The starting design is a nanobody that sits against a largely helical face of its target, an HTH arsR-type domain-containing protein from Spirochaetales, touching it with all three CDR loops and part of the framework.

Target sequence: MEIDFAKGSLILKAIADPTRICIVHILSCDEMCVCDLQEYFKLTQPTLSHHLGQLKAVGVVTSRREGKWMYYSINRDVVKFLTGFLDSVFLPGSECLCRTLETFGTGKETSC

Starting nanobody: EVQLVESGGGLVQAGGSLRLSCVASGITLADNMNAWYRQPPGNERDWVATIDDGATIYADSVKGRFTVSRDNAKNTLYLQMNSLEPEDTATYYCWDSEEEIWGQGTLVTVSS

Folding the sequences together gives this model.
Amino acid sequence: MEIDFAKGSLILKAIADPTRICIVHILSCDEMCVCDLQEYFKLTQPTLSHHLGQLKAVGVVTSRREGKWMYYSINRDVVKFLTGFLDSVFLPGSECLCRTLETFGTGKETSC
Amino acid sequence: EVQLVESGGGLVQAGGSLRLSCVASGITLADNMNAWYRQPPGNERDWVATIDDGATIYADSVKGRFTVSRDNAKNTLYLQMNSLEPEDTATYYCWDSEEEIWGQGTLVTVSS
Repeated sequence: MEIDFAKGSLILKAIADPTRICIVHILSCDEMCVCDLQEYFKLTQPTLSHHLGQLKAVGVVTSRREGKWMYYSINRDVVKFLTGFLDSVFLPGSECLCRTLETFGTGKETSC
Repeated sequence: EVQLVESGGGLVQAGGSLRLSCVASGITLADNMNAWYRQPPGNERDWVATIDDGATIYADSVKGRFTVSRDNAKNTLYLQMNSLEPEDTATYYCWDSEEEIWGQGTLVTVSS
């Protein structure tokens, strides 16, 4: 099972911000509209919407419309991908690149 | 001056294909995360696809039908849209994460 370094990196870059990681934490508890989410931050609504856009751009959050309200929630499939990705990167078993690179010089190629 | 200029929109029959382009000036797309968004008539702008350093992520509604790519030599972002459906009718915008700017948009109309 090959580690998708590119996809994992892309998701990590999107949440590597104090505001955005706090948004992810709050939305992991329950879905919220922008107005309710805004109560946790000293941010304008356009600024908060910008952060949500960054998270949507990698699929970490999803949105749905209910009447005039837009609700945001965590994409559990992406979260599952990310936790598995981190486990693979930090706690490698038989999938470690160093083990596949032991065949160096045999024509087998493994790289990031 | 930083600009993003979308093109390639038009009228297309359901099941058809269309390729959108976004040419950037004043910034280098390859340094940043780039995305396509779309705004259906009377609705909010929704995320479609993202590319950064070759990694791509798609909204569920377009996965398998749309492909985002980037030509770094031409500083151009592309969106290949296949198997188009009437629900894909929208104004499509390209977006760059660092400058937080939008293009003027290009209209795609999918007729049934």

Numbering runs sequentially along each chain, not by an antibody scheme. The binder's Met33, Asp52, Ala55 and Ile57 gather around target Leu10, while its Trp47, Thr50 and Trp95 meet target Ala57. All structures and outcomes here are computed rather than measured, with each effect judged by comparing predicted interfaces.

What happens when the binder takes p.Asp52Tyr and p.Ile57Leu in CDR2, along with p.Glu100Asp in CDR3? Computed binding goes down. Originally, Asp52 forms a salt bridge with target Lys13, Ile57 nestles against target Leu10, Ile11 and Val58, and Glu100 hydrogen-bonds to target His50. The variant cannot be placed reliably, and no single swap can be blamed.

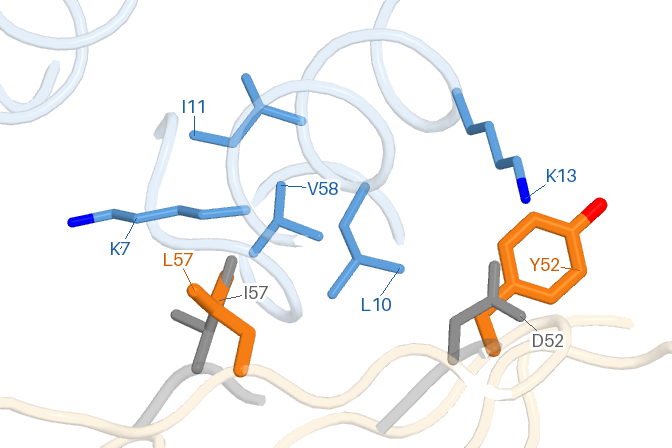
The swaps p.Ile57Leu and p.Asp52Tyr, with old side chains in gray, new ones in orange, and target residues including Leu10, Lys13 and Val58 in blue. Dashes in these pictures mark polar contacts in a single prediction; only those that persist from model to model count as bonds in the text.

How do p.Met33Leu in CDR1, p.Asp52Asn in CDR2 and p.Ser97Thr in CDR3 fare together? They lower computed binding. Met33 and Asp52 originally touch target Leu10, while Ser97 grazes target Gln54. Neutral asparagine cannot keep the salt bridge to target Lys13, but without a dependable pose the cause remains open.

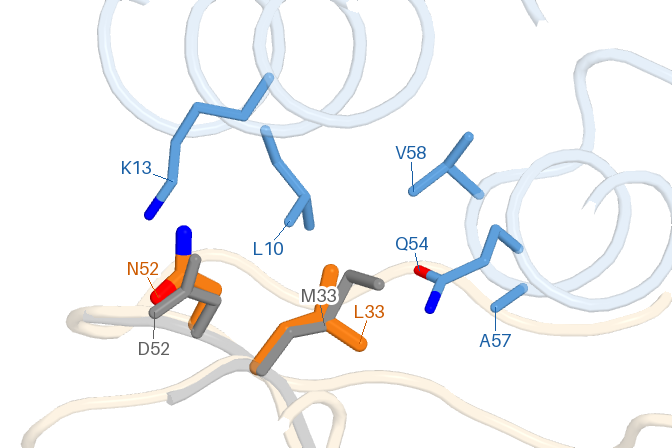
The swaps p.Met33Leu and p.Asp52Asn, overlaid on the earlier pose, near target Leu10 and Lys13.

What does p.Ile57Phe do alone? Computed binding falls, and the binder's placement becomes uncertain. Phenylalanine is also hydrophobic, but its broad ring may not fit where isoleucine meets target Leu10, Ile11 and Val58.

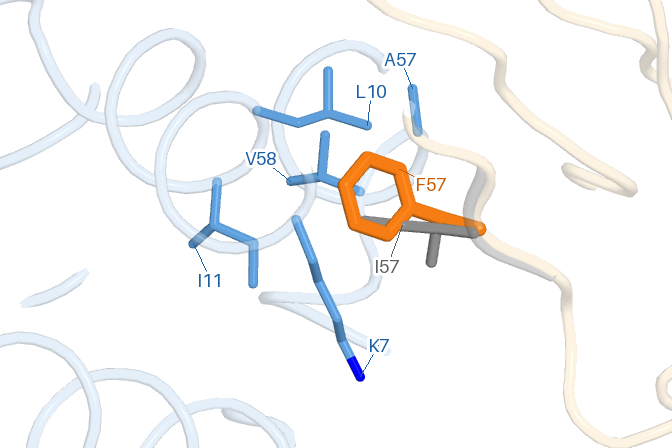
The swap p.Ile57Phe, overlaid on the earlier pose, near target Leu10, Ile11 and Val58.

And p.Ala55Leu, also in CDR2? Computed binding rises sharply, and this variant replaces the start as the working design. Leucine touches target Ala6 and Leu10 just as alanine does, but probably buries more of their nonpolar surface. Elsewhere, binder Met33 gains contact with target Gln54 and Ala57.

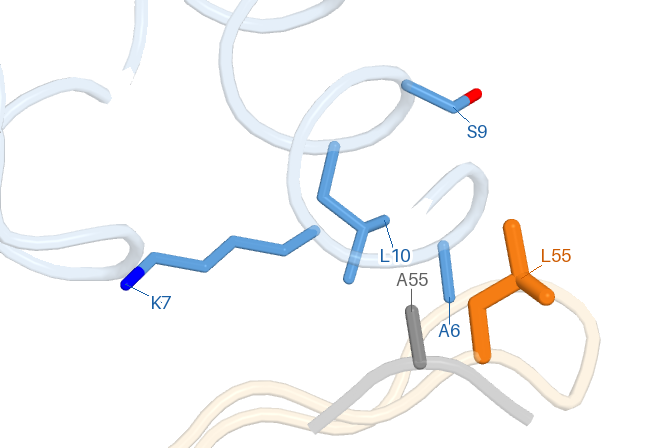
The swap p.Ala55Leu beside target Ala6 and Leu10.

What follows from p.Trp95Tyr in CDR3? Computed binding drops steeply. Tryptophan rests on target Ala57, whereas tyrosine also reaches target Lys56 and hydrogen-bonds to the backbone of target Gly53. However, binder Trp47 loses its hold on target Ala57, including a backbone hydrogen bond, so losses elsewhere may outweigh the local gain.

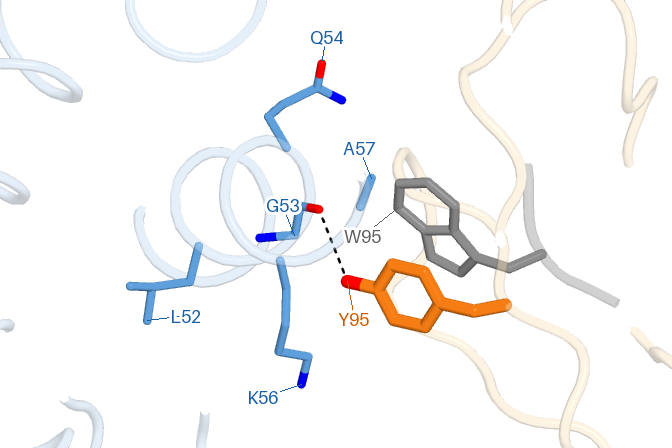
The swap p.Trp95Tyr beside target Gly53, Lys56 and Ala57.

What if p.Trp95Tyr comes with the CDR2 swaps p.Asp52Gly and p.Ala59Ser? Computed binding goes up, and all three enter the working design. Gly52 gives up the salt bridge to target Lys13, Ser59 brushes target Lys7, and Tyr95 again meets target Gly53, Lys56 and Ala57. The binder also shifts position. Removing the side chain at 52 may allow a seating that suits tyrosine, though the roles of Gly52 and Ser59 are not separated.

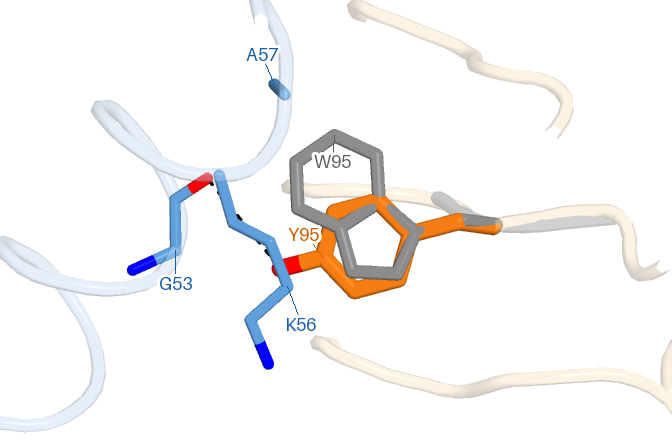
The swap p.Trp95Tyr near target Gly53, Lys56 and Ala57, with the old binder overlaid on the new pose.

Where do p.Leu55Ala, p.Ser59Ala and p.Tyr95Trp lead, with Gly52 left in place? Computed binding goes far down. As the pose shifts, Ala55 loses target Leu10, Ala59 loses the light touch on target Lys7, and Trp95 keeps only target Ala57. Gly52 alone evidently cannot sustain the predicted gains.

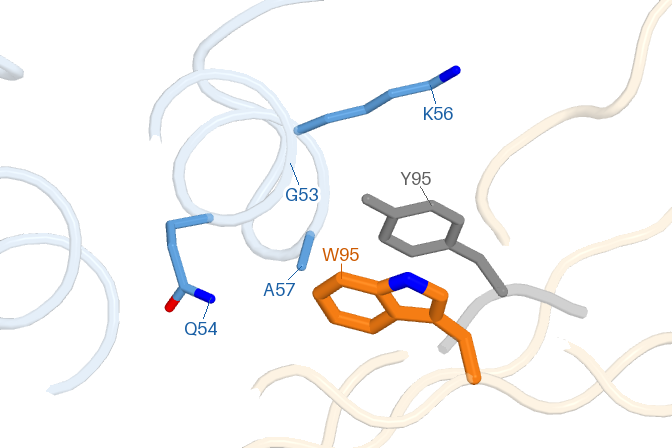
The swap p.Tyr95Trp beside target Gly53, Gln54, Lys56 and Ala57.

Does p.Ile57Val make a difference? Yes, computed binding declines greatly. In the working design, Ile57 lies against target Ala6, Lys7, Leu10 and Val58. Valine, one carbon smaller, keeps the others but misses Val58, suggesting that this hydrophobic patch needs isoleucine's reach.

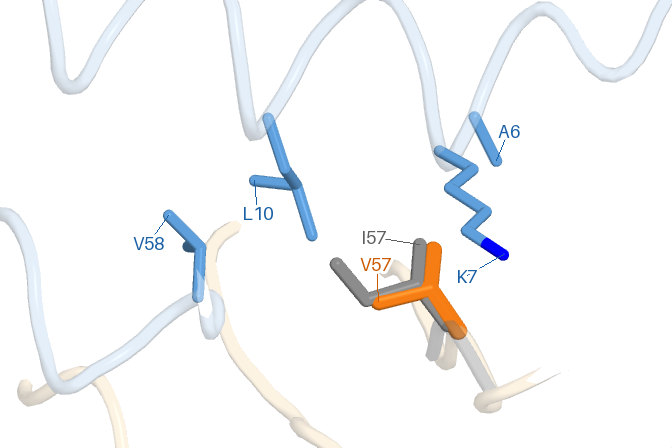
The swap p.Ile57Val among target Ala6, Lys7, Leu10 and Val58.

How about p.Ile57Leu by itself? The result is a large fall in computed binding, with no trustworthy pose. Leucine matches isoleucine in size but branches farther from the backbone, so the fit against target Leu10 and Val58 probably depends on shape as well.

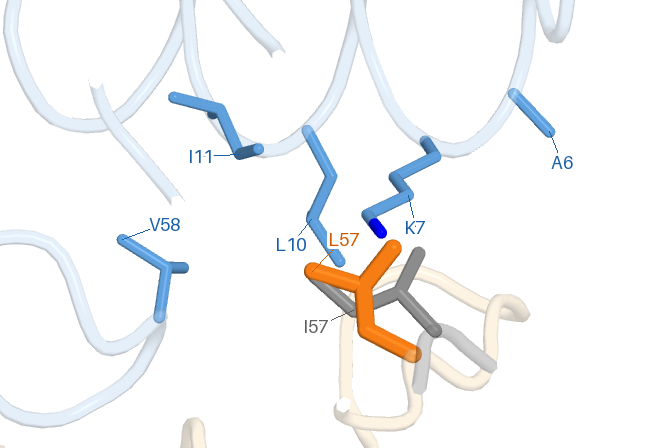
The swap p.Ile57Leu among target Ala6, Leu10, Ile11 and Val58.

What comes of combining p.Asp53Glu in CDR2 with p.Ile57Pro and p.Tyr95Lys? Computed binding plunges, and the new contacts cannot be assigned. Glutamate could disturb the salt bridge from binder Asp53 to target Lys13, proline constrains the backbone, and lysine puts positive charge where tyrosine meets target Lys56. Any of these could contribute.

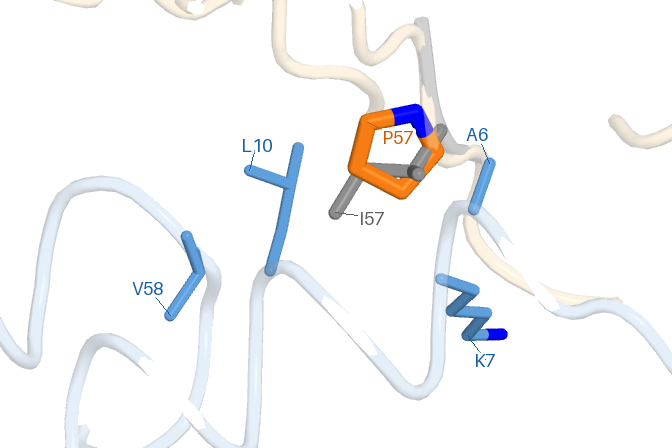
The swap p.Ile57Pro, overlaid on the earlier pose, near target Ala6, Lys7, Leu10 and Val58.

What does p.Tyr95Trp do on its own? It sends computed binding far down and leaves the pose unresolved. Tryptophan is bulkier and lacks the hydroxyl that tyrosine can offer the backbone of target Gly53. Since tryptophan is favored before Gly52 and Ser59 arrive, the preferred ring seems to depend on how the binder sits.

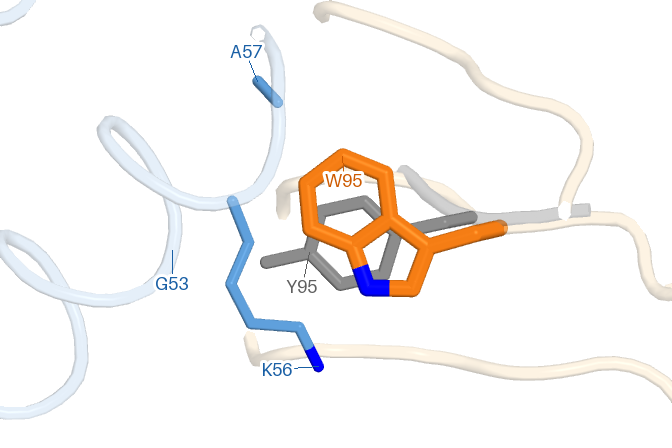
The swap p.Tyr95Trp near target Gly53, Lys56 and Ala57.

How does the working design respond to p.Glu100Asp alone? Computed binding climbs, and the swap is kept. Glutamate touches target Ser49 and hydrogen-bonds to the backbone of target His50. Aspartate instead hydrogen-bonds to Ser49 and forms a salt bridge with target Lys56. The shorter chain appears to position its charge better, even though binder Tyr95 loses its hydrogen bond to target Gly53.

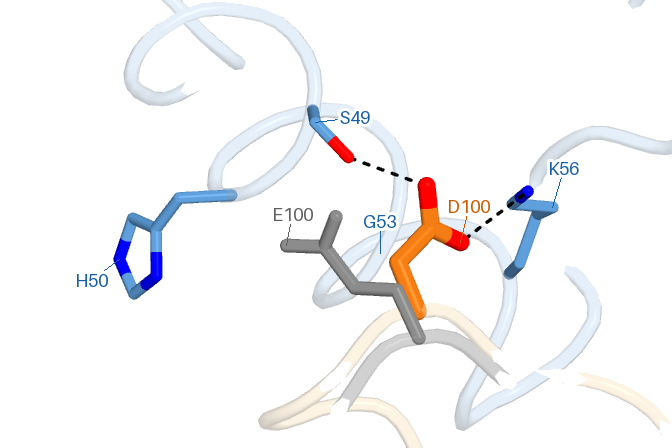
The swap p.Glu100Asp beside target Ser49, His50 and Lys56.

With Asp100 present, what is the effect of p.Gly52Asp, p.Ser59Ala and p.Tyr95Trp? Computed binding decreases heavily. Asp52 regains its salt bridge to target Lys13, but the binder moves, position 95 loses target Lys56, and binder Tyr37 loses hydrogen bonds to the backbone of target Lys56 and Val61. The restored charge pair apparently cannot compensate for the altered seating.

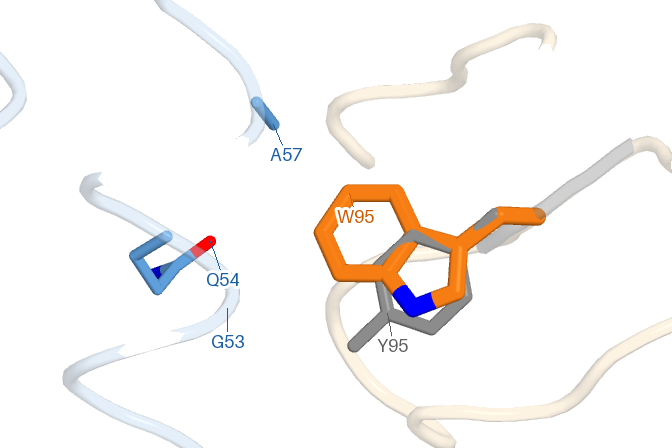
The swap p.Tyr95Trp near target Gly53, Gln54 and Ala57, with the old binder overlaid on the new pose.

What about p.Ile57Trp? Computed binding goes down by a wide margin, and no reliable placement emerges. The double ring is probably too large for the space isoleucine occupies among target Ala6, Lys7, Leu10 and Val58.

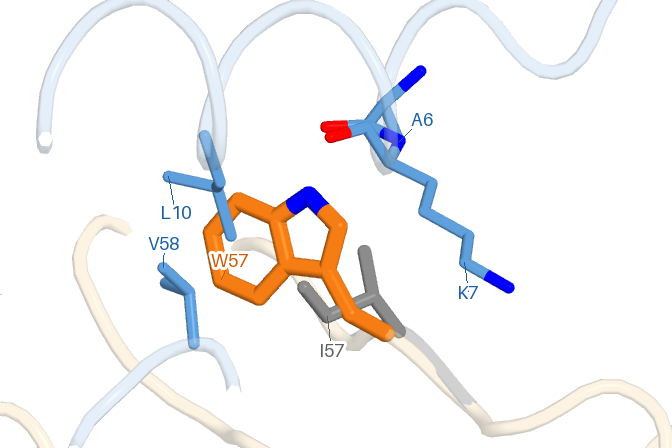
The swap p.Ile57Trp, overlaid on the earlier pose, near target Ala6, Lys7, Leu10 and Val58.

How does p.Tyr95Gln compare? Computed binding is much lower. Glutamine keeps contact with target Lys56 and Ala57 and even adds a hydrogen bond to the backbone of target Gly53, so its own contacts do not explain the drop. The cost may be indirect, since binder Ile57 loses target Val58 and binder Asp100 loses its hydrogen bond to target Ser49.

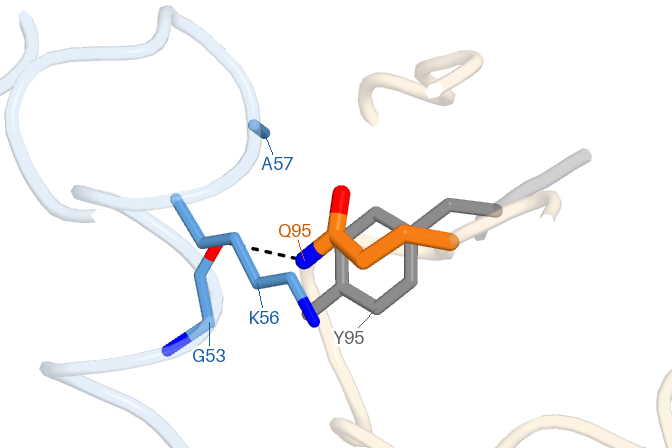
The swap p.Tyr95Gln beside target Gly53, Lys56 and Ala57.

What does reversing a charge with p.Asp100Arg bring? Computed binding goes down. Arginine lies along target Ser49, His50 and Gly53, but lacks aspartate's hydrogen bond to Ser49 and salt bridge to target Lys56. Those polar links seem to matter more than broader contact.

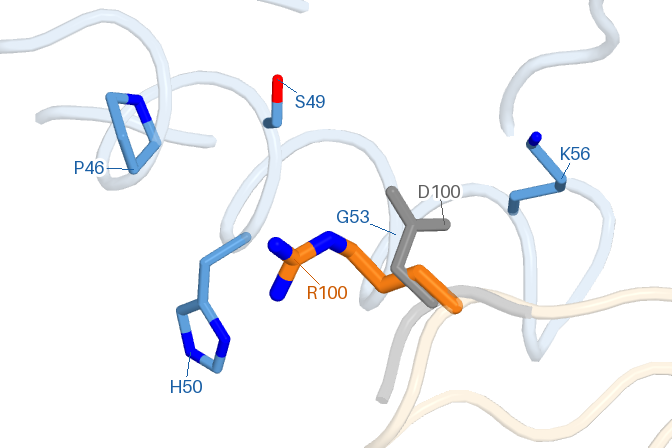
The swap p.Asp100Arg beside target Ser49, His50, Gly53 and Lys56.

How does p.Tyr95Thr turn out? It cuts computed binding severely. Threonine still touches target Lys56 but no longer reaches target Ala57. As with glutamine, binder Ile57 parts from target Val58 and binder Asp100 loses its hydrogen bond to target Ser49, suggesting that the tyrosine ring helps align the wider interface.

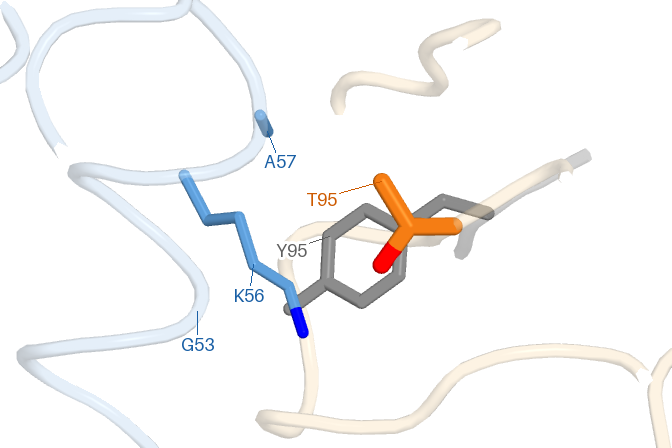
The swap p.Tyr95Thr beside target Gly53, Lys56 and Ala57.

What happens with p.Ser97Val in CDR3? Computed binding falls a long way, and the pose is left in doubt. Serine only skims target Gly53, Gln54 and Ala57, so its contacts hardly account for the loss. A branched, nonpolar side chain might crowd the target helix or reshape the binder's loop.

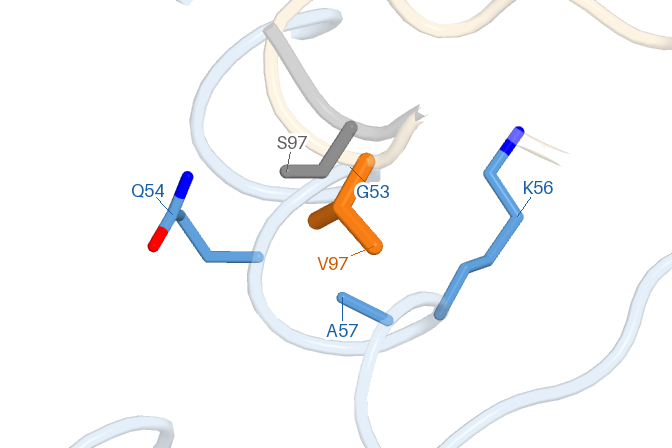
The swap p.Ser97Val, overlaid on the earlier pose, near target Gly53, Gln54 and Ala57.

The best design overall carries p.Asp52Gly, p.Ala55Leu, p.Ala59Ser, p.Trp95Tyr and p.Glu100Asp. Its computed binding is far above that of the start, and its interface is predicted with confidence.

Final nanobody: EVQLVESGGGLVQAGGSLRLSCVASGITLADNMNAWYRQPPGNERDWVATIGDGLTIYSDSVKGRFTVSRDNAKNTLYLQMNSLEPEDTATYYCYDSEEDIWGQGTLVTVSS

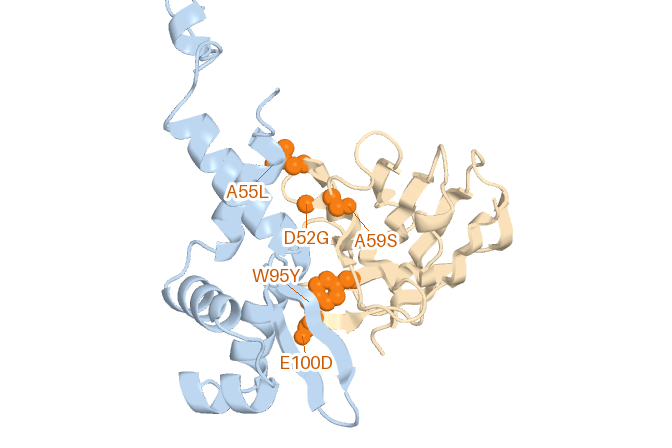
The whole final complex, with the target in pale blue, the binder in pale orange, and side chains that differ from the start as orange spheres.

The predictions favor a binder that covers target Ala6, Leu10 and Val58 with closely fitting aliphatic side chains: leucine at binder position 55 and specifically isoleucine at 57. Against target Lys56 and Ala57 they favor tyrosine at 95, in the company of Gly52 and Ser59, while a short acidic side chain at 100 links target Ser49 and Lys56.

Around these positions, the modelled interface uses binder Tyr37 and Thr50 to hydrogen-bond to the target backbone, and binder Trp47 to cover target Val58, Gly59 and Val78. Binder Glu44, Asp53, Asp60 and Lys63 pair with target Arg64, Lys13, Lys7 and Asp4, respectively, although none of these supporting residues is tested alone.

The predictions argue against shortening, rebranching or enlarging binder Ile57, replacing Tyr95 with tryptophan or a smaller polar residue in this pose, and placing valine at 97 or arginine at 100.